Interviewer: What surface does this 68-residue minibinder cover on ribonuclease H from Araneus ventricosus?

The target sequence is: MKATDWSIHPSEHLKSNQISFEDGEAYIARKDIINIFTDGSKTEHGVGAAFYVSTNDIWAYQWSAKLNDNNTVFQAELTALYEAVIYASHQPNHNTSKIHVDSRASIMVSSNSKSTNETPRKIFKILLTNPRIKVSWVKAHAGNIGNERADQLAKDATQHGNPIHILSFLNRT

The starting binder is: QFEFDFSPEEFNDFVNKMSEESLKKFAKEMLDFIDTGDEKEQRKALGIFLYLIQHNRRMRNFLKKLLS

Folding the sequences together gives this model.
């Protein structure tokens, strides 16, 4: 890869560029498509993660959890995505699951310190063996109620959510 | 406002033109970056890999081997 405007990590030359996975992956309200909307939130009350599931524009499932206060918004978003991918992996094989990650930037400044995180590798392993699970980054739209519900669930979880360790225990299968 | 840095088409085309040796090196470097980069760069690398896993057979095949 050359050291040019779009080299391996050229954020300054491609800033404002958004990666869209939406070539044929737009939100679809069909009963054979499971739409999952993820969000993470950090407030003065803590850190929360959530996802909201709809099929044919009808609520099917939701999940939320309170995380440790030391987690960042990115770690919360990643946790919500991981839990959504696990949920999707348990759905019937003939269903396509579309996981919509809200591309809205948090107003909070991201940490600049480096960290180690194994959650992305766990997500990749599940996706590589479950091609029926699709992930997309989409801009929030005024008519996209699923993103708004996931956002509200994540914010509510910062104060009222069950700790994630308890939810993992209760949801074992 | 959060943005991913690269167009998916640019990276898909780049991956398809790489030699197998270069593709393996690229995949290993990006995984290492995800493991140890700062969160802004981790978020960008995650988006790129999520796209390539879903849309690029060469990358999927290499990642299956690397992560097995």
């Amino acid at each position: 890869m050359k050291a040019t405007d779009w080299s391996i990590h050229p954020s300054e030359h491609l800033k404002s560029n958004q990666i869209s996975f939406e070539d044929g992956e737009a939100y679809i309200a069909r009963k054979d498509i499971i739409n999952i909307f993820t969000d993470g939130s950090k407030t003065e009350h803590g850190v929360g993660a959530a996802f909201y599931v709809s099929t044919n524009d009808i609520w099917a499932y939701q999940w939320s959890a309170k995380l440790n206060d030391n987690n960042t918004v990115f770690q919360a978003e990643l946790t919500a995505l991981y839990e959504a991918v696990i949920y999707a992996s348990h759905q019937p094989n003939h269903n396509t699951s579309k996981i919509h990650v809200d591309s809205r930037a948090s107003i909070m400044v991201s940490s600049n310190s480096k960290s180690t995180n194994e959650t992305p590798r766990k997500i990749f392993k599940i996706l590589l063996t479950n091609p029926r699970i699709k992930v997309s980054w989409v801009k929030a739209h005024a008519g996209n109620i699923g993103n708004e519900r996931a956002d509200q669930l994540a914010k509510d979880a910062t104060q009222h959510g069950n700790p994630i360790h308890i939810l993992s225990f209760l949801n074992r299968t | 406002q959060f943005e991913f840095d690269f167009s998916p088409e640019e990276f898909n085309d780049f991956v398809n033109k790489m030699s197998e040796e270069s593709l393996k090196k690229f995949a290993k470097e990006m995984l290492d970056f995800i493991d140890t980069g700062d969160e802004k760069e981790q978020r960008k690398a995650l988006g790129i890999f999520l796209y390539l896993i879903q849309h690029n057979r060469r990358m999927r095949n290499f990642l299956k081997k690397l992560l097995s």

Designer: It covers a hydrophobic patch around target F74, P120, F124 and L128, bordered by charged residues and polar loops, mainly using its second, third and fourth helices. All the structures and binding effects we discuss are predicted rather than measured.

Interviewer: What comes of E to L at position 41, in the binder's third helix?

Designer: It ranks about the same, so the starting design remains our baseline. Glutamate only grazes target H9, whereas leucine rests on target L14. The binder shifts and trades some contacts for others, with no apparent net benefit.

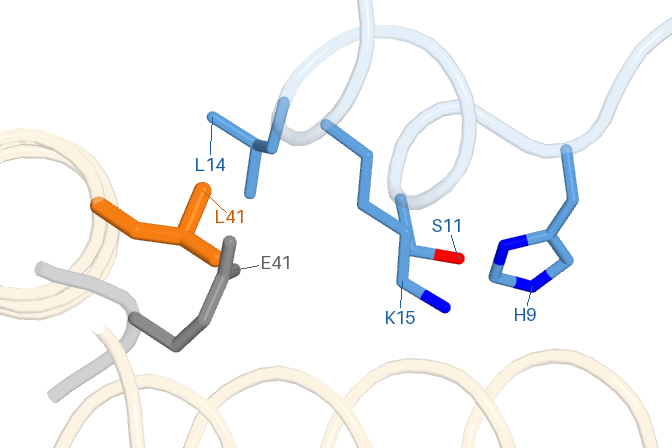
E to L at position 41, with the old side chain gray, the new one orange, and target residues including H9 and L14 blue. Throughout, dashed lines are the polar contacts of just the one model drawn; the text counts only contacts that most of the models share.

Interviewer: And Q to N at position 54, farther along that helix?

Designer: Predicted binding is essentially unchanged, and the baseline stays. The shorter amide loses side-chain packing against target V135, but still meets target K134 and hydrogen-bonds to the V135 backbone as the binder repositions.

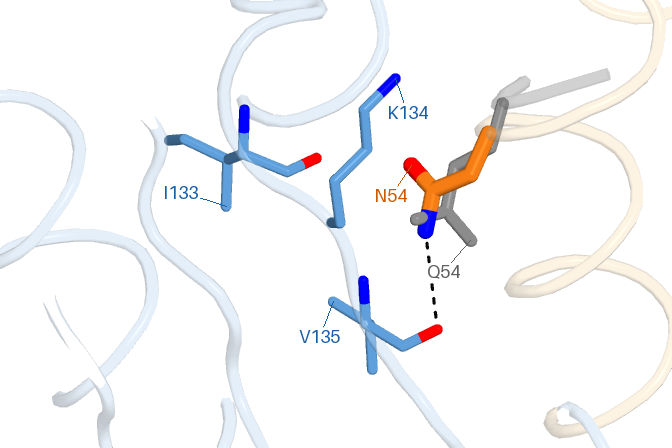
Q to N at position 54, beside target K134 and V135.

Interviewer: What about Q to A at position 42 with R to K at position 60?

Designer: That mutant ranks far worse and is dropped. In the third helix, alanine still touches target F74 but cannot make glutamine's hydrogen bond to the target S115 backbone. In the fourth, lysine hardly reaches target L128, where arginine rests. Either loss could matter.

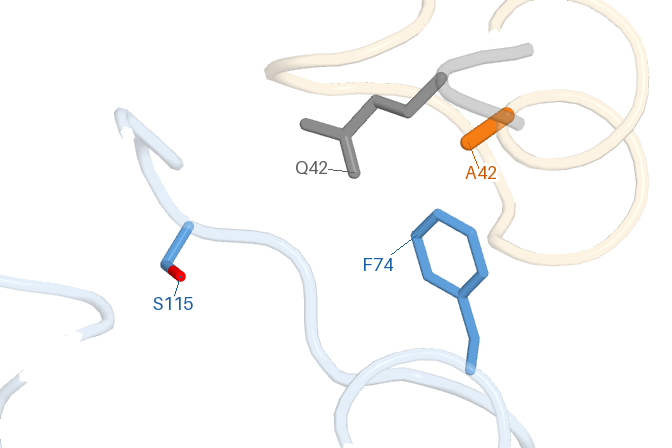
Q to A at position 42, with target F74 and S115.

Interviewer: How does F to V at position 14, in the first helix, fare?

Designer: It ranks level with the baseline and is not kept. Phenylalanine meets target M1 and valine meets target W6, perhaps an even exchange of nonpolar contacts.

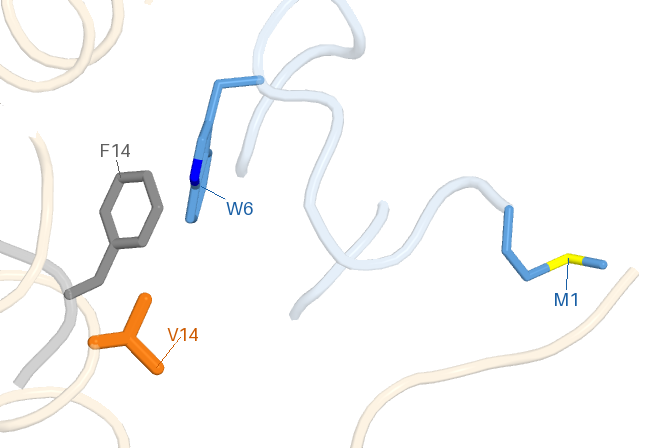
F to V at position 14, with target M1 and W6.

Interviewer: What happens with Q to G at position 54?

Designer: This mutant is predicted to bind better and becomes the baseline. Glycine gives up the packing against target K134 and V135 and the backbone hydrogen bond, making no lasting contact itself. The binder shifts, but the contacts do not explain the gain.

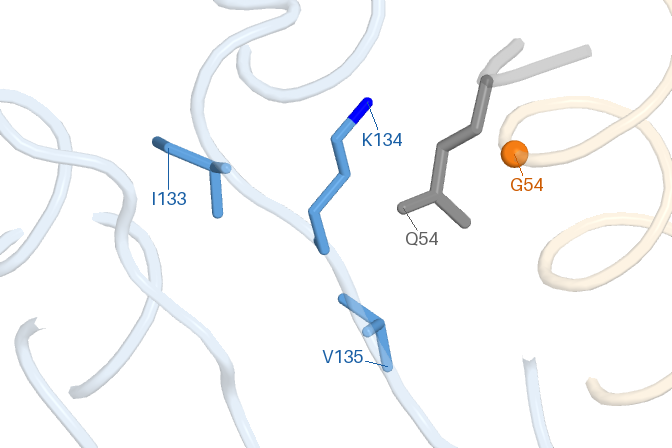
Q to G at position 54, near target I133, K134 and V135.

Interviewer: And L to V at position 46, in the third helix?

Designer: The replacement is expected to help, and it is carried forward. Leucine touches target F74, F124 and W137, while valine sits against target P120. As the binder resettles, its F11 reaches target F21 and its L50 reaches target L81, though its L31 leaves target F124. A smaller side chain may let the helix seat more comfortably.

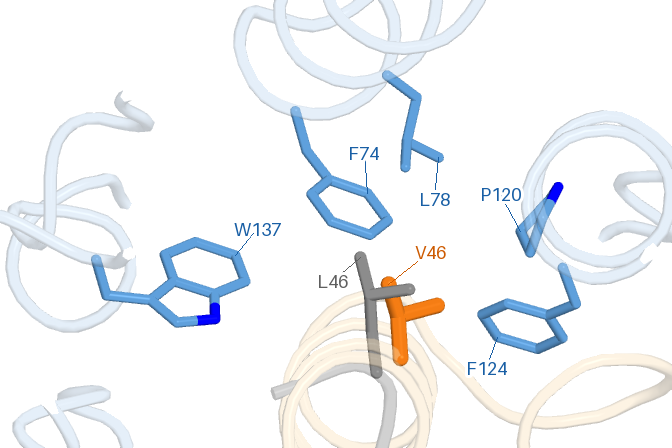
L to V at position 46, among target F74, P120, F124 and W137.

Interviewer: What about D to T at position 38 with G to Q at position 54?

Designer: The pair ranks better, and both enter the baseline. In the loop before the third helix, threonine keeps aspartate's contact with target N112 and adds S113, while binder G37 gains a backbone hydrogen bond with target S115. Glutamine recovers its contacts with target K134 and V135. Since glycine outranks glutamine in the earlier setting, threonine is a plausible source of the gain, but no mutant isolates it.

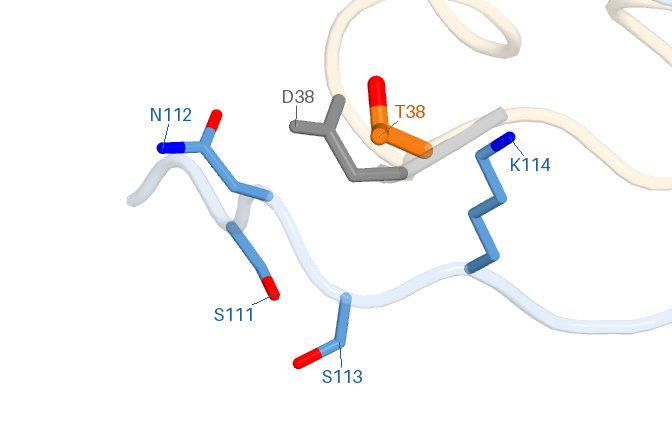
D to T at position 38, beside target N112 and S113.

Interviewer: How about F to V at position 26 with E to M at position 39?

Designer: This is expected to be a weaker binder, so neither stays. In the second helix, valine loses the aromatic ring's contacts with target W6, H9 and P10. In the third, methionine still lies against target T72, F74 and S111, but the hydrogen bonds to T72 and the S111 backbone disappear. The binder also shifts, and the blame cannot be divided.

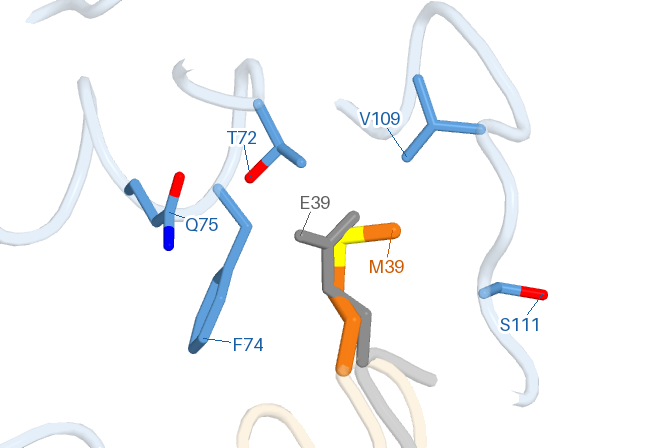
E to M at position 39, with target T72, F74 and S111.

Interviewer: What does I to M at position 53 do?

Designer: It makes little difference to the ranking, and isoleucine stays. Both side chains reach from the third helix to target F124 and L128, suggesting that either hydrophobic shape serves. Some contacts elsewhere lapse without evident cost, including the salt bridge from binder R43 to target E77.

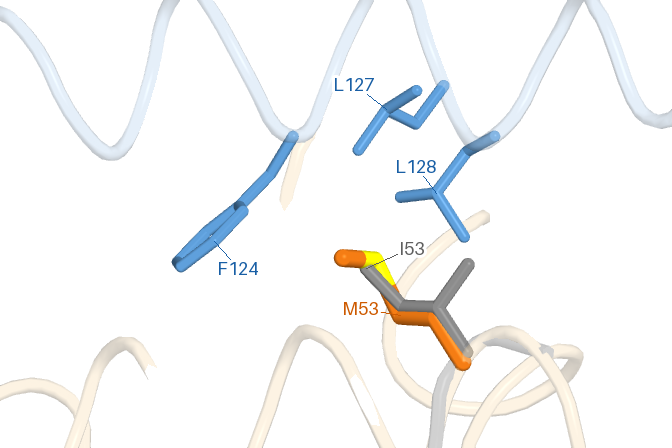
I to M at position 53, near target F124, L127 and L128.

Interviewer: And K to M at position 25 with T to W at position 36, both in the second helix?

Designer: Together they are expected to hurt badly, and they are discarded. Methionine loses lysine's contact with target W6. Threonine only skims target K114 and S115, whereas tryptophan lies against target T116. The binder moves, its F14 and M18 leaving target P10 and its F26 leaving target H9. The bulky ring could be displacing it, or the lost lysine contact could be responsible.

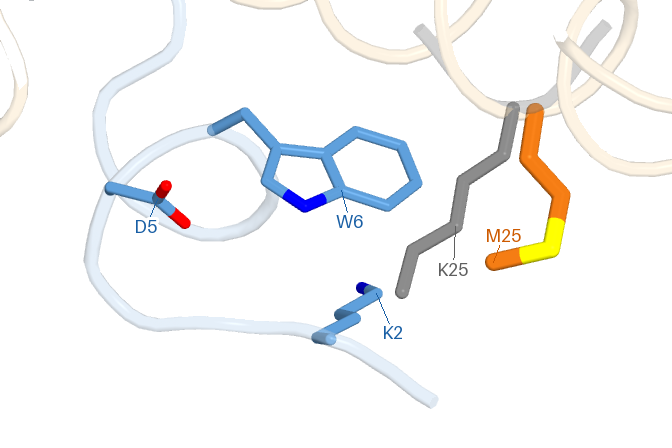
K to M at position 25, with target K2, D5 and W6.

Interviewer: What about I to V at position 34, in the same helix?

Designer: No real change in binding is predicted, so the baseline stands. Valine is one carbon smaller yet still reaches target P120 and F124, which is probably enough here.

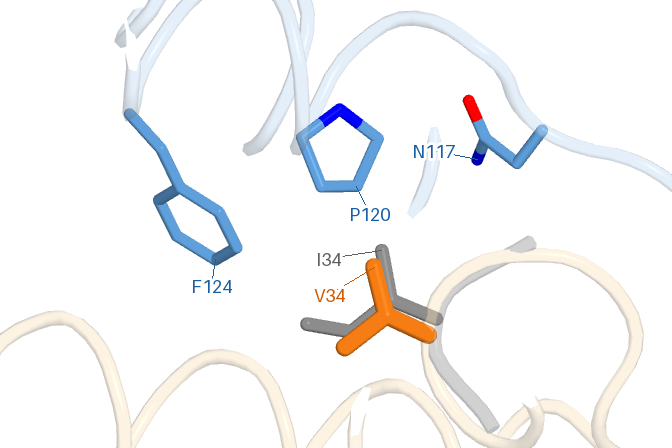
I to V at position 34, beside target P120 and F124.

Interviewer: How does L to I at position 50, in the third helix, compare?

Designer: It ranks about equally, and leucine is retained. Isoleucine keeps the contacts with target F124 and W137 and adds L127 and V135. Touching more residues does not necessarily mean a better fit.

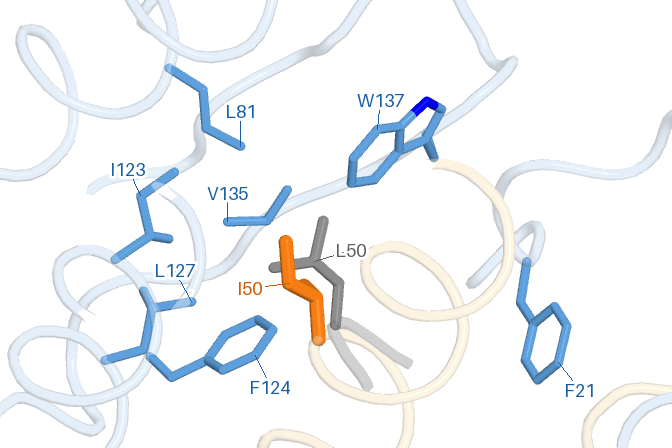
L to I at position 50, among target F124, L127, V135 and W137.

Interviewer: What comes of Q to E at position 42 with F to I at position 49?

Designer: The ranking holds steady, and neither is adopted. Glutamate still lies against target F74 and hydrogen-bonds to S115, though glutamine's bonds to the S115 backbone and to target N117 are gone. Isoleucine takes over phenylalanine's contact with target F124. A polar link to that target loop may be what position 42 needs.

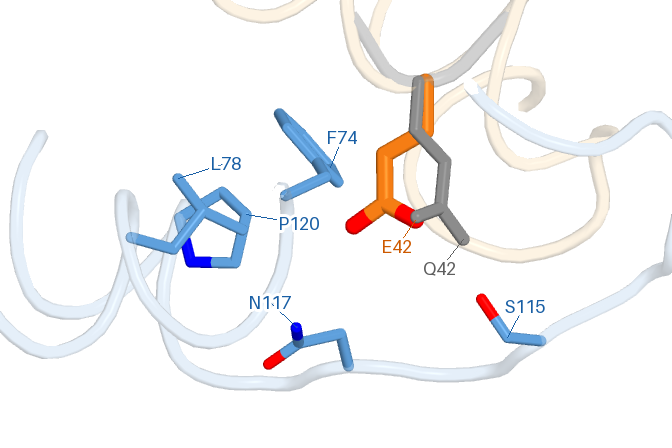
Q to E at position 42, with target F74, S115 and N117.

Interviewer: And F to I at position 49 alone?

Designer: It is predicted to bind about as well as the baseline, which stays. This third-helix position still meets target F124, and binder L31 and V46 now touch that ring too. An aromatic side chain seems unnecessary here, and the comparison suggests that glutamate at 42 is roughly neutral as well.

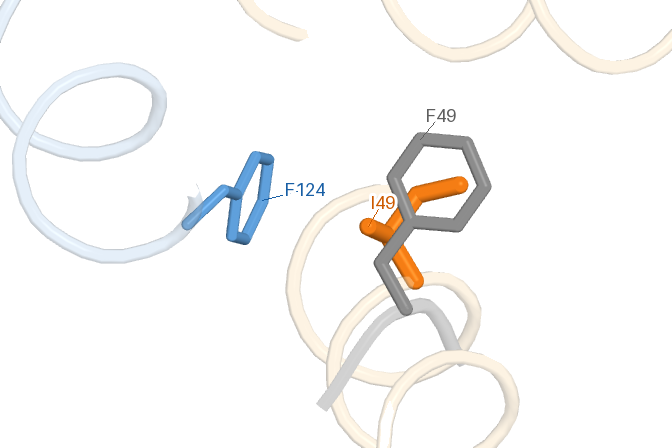
F to I at position 49, beside target F124.

Interviewer: What about E to R at position 39 with L to M at position 67?

Designer: That mutant is expected to be a much weaker binder and is set aside. Arginine touches target T72 but loses the hydrogen bond to it, along with the contacts to target F74 and S111. Methionine, in the fourth helix, preserves leucine's contacts with target F124 and K125. Suspicion falls on the longer, oppositely charged residue at 39, although it is never changed alone.

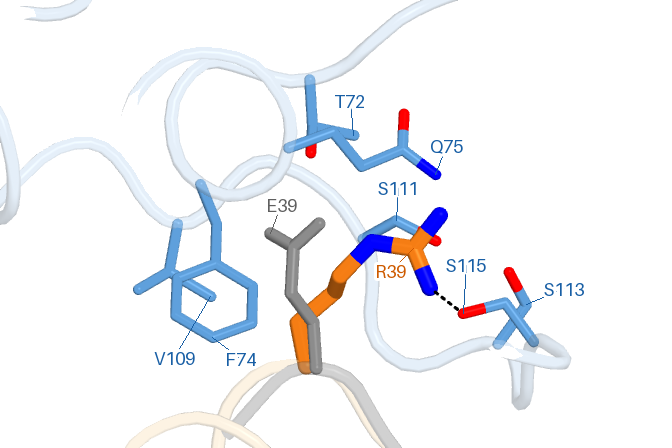
E to R at position 39, near target T72, F74 and S111.

Interviewer: How does K to A at position 40, in the third helix, fare?

Designer: It ranks much the same and is not carried forward. Lysine only brushes target S111 and alanine only brushes target V109, so this side chain probably contributes little. Nearby backbone hydrogen bonds from binder G37 and E39 vanish without an evident penalty.

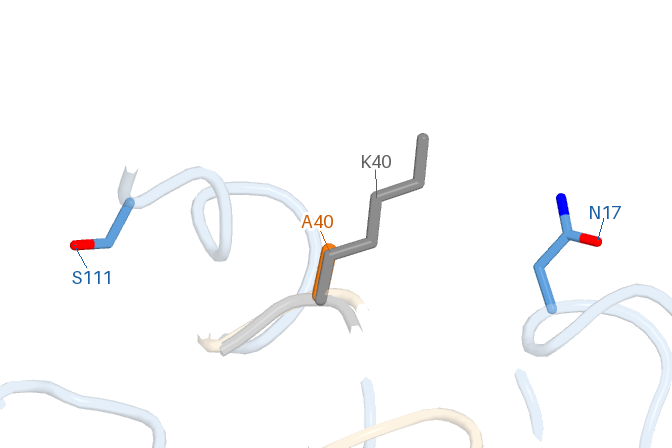
K to A at position 40, with target N17 and S111.

Interviewer: Which design ranks best overall?

Designer: The one carrying D to T at position 38 and L to V at position 46, with position 54 back at glutamine. It is predicted to bind far better than the start, and its interface is modelled with confidence.

Its sequence is: QFEFDFSPEEFNDFVNKMSEESLKKFAKEMLDFIDTGTEKEQRKAVGIFLYLIQHNRRMRNFLKKLLS

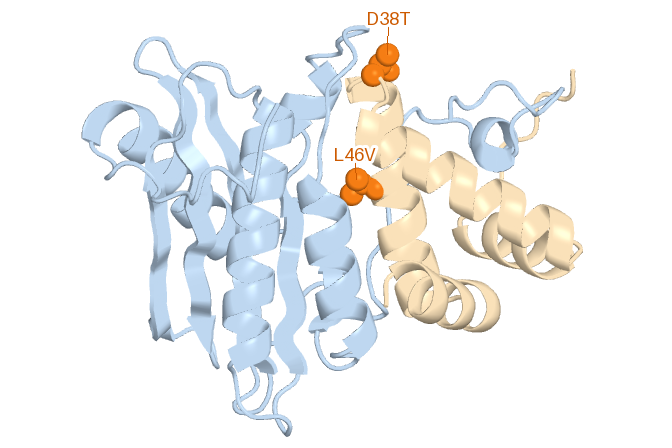
The whole final complex, with the target pale blue, the binder pale orange, and the side chains that differ from the start as orange spheres.

Interviewer: So what does this target want from a binder?

Designer: The predictions favor hydrophobic side chains at binder positions 34, 46, 49, 50, 53, 63 and 67, covering target P120, F124, L128 and W137. Valine is preferred to leucine at 46, while 34, 49, 50 and 53 tolerate the similar residues tried.

Around that patch, they favor a polar rim: threonine at 38 against the target loop, glutamate at 39 bonding to target T72, and glutamine or glutamate at 42 reaching target S115. Binder D35 and R43 pair with target R121 and E77, though the latter bridge seems dispensable, as does the hydrogen bond from position 54.

The warnings all come from paired replacements, so they are tentative. The predictions disfavor mutants that strip hydrogen bonding from 39 or 42, put a bulky ring at 36, or give up the contacts of binder K25, F26 or R60.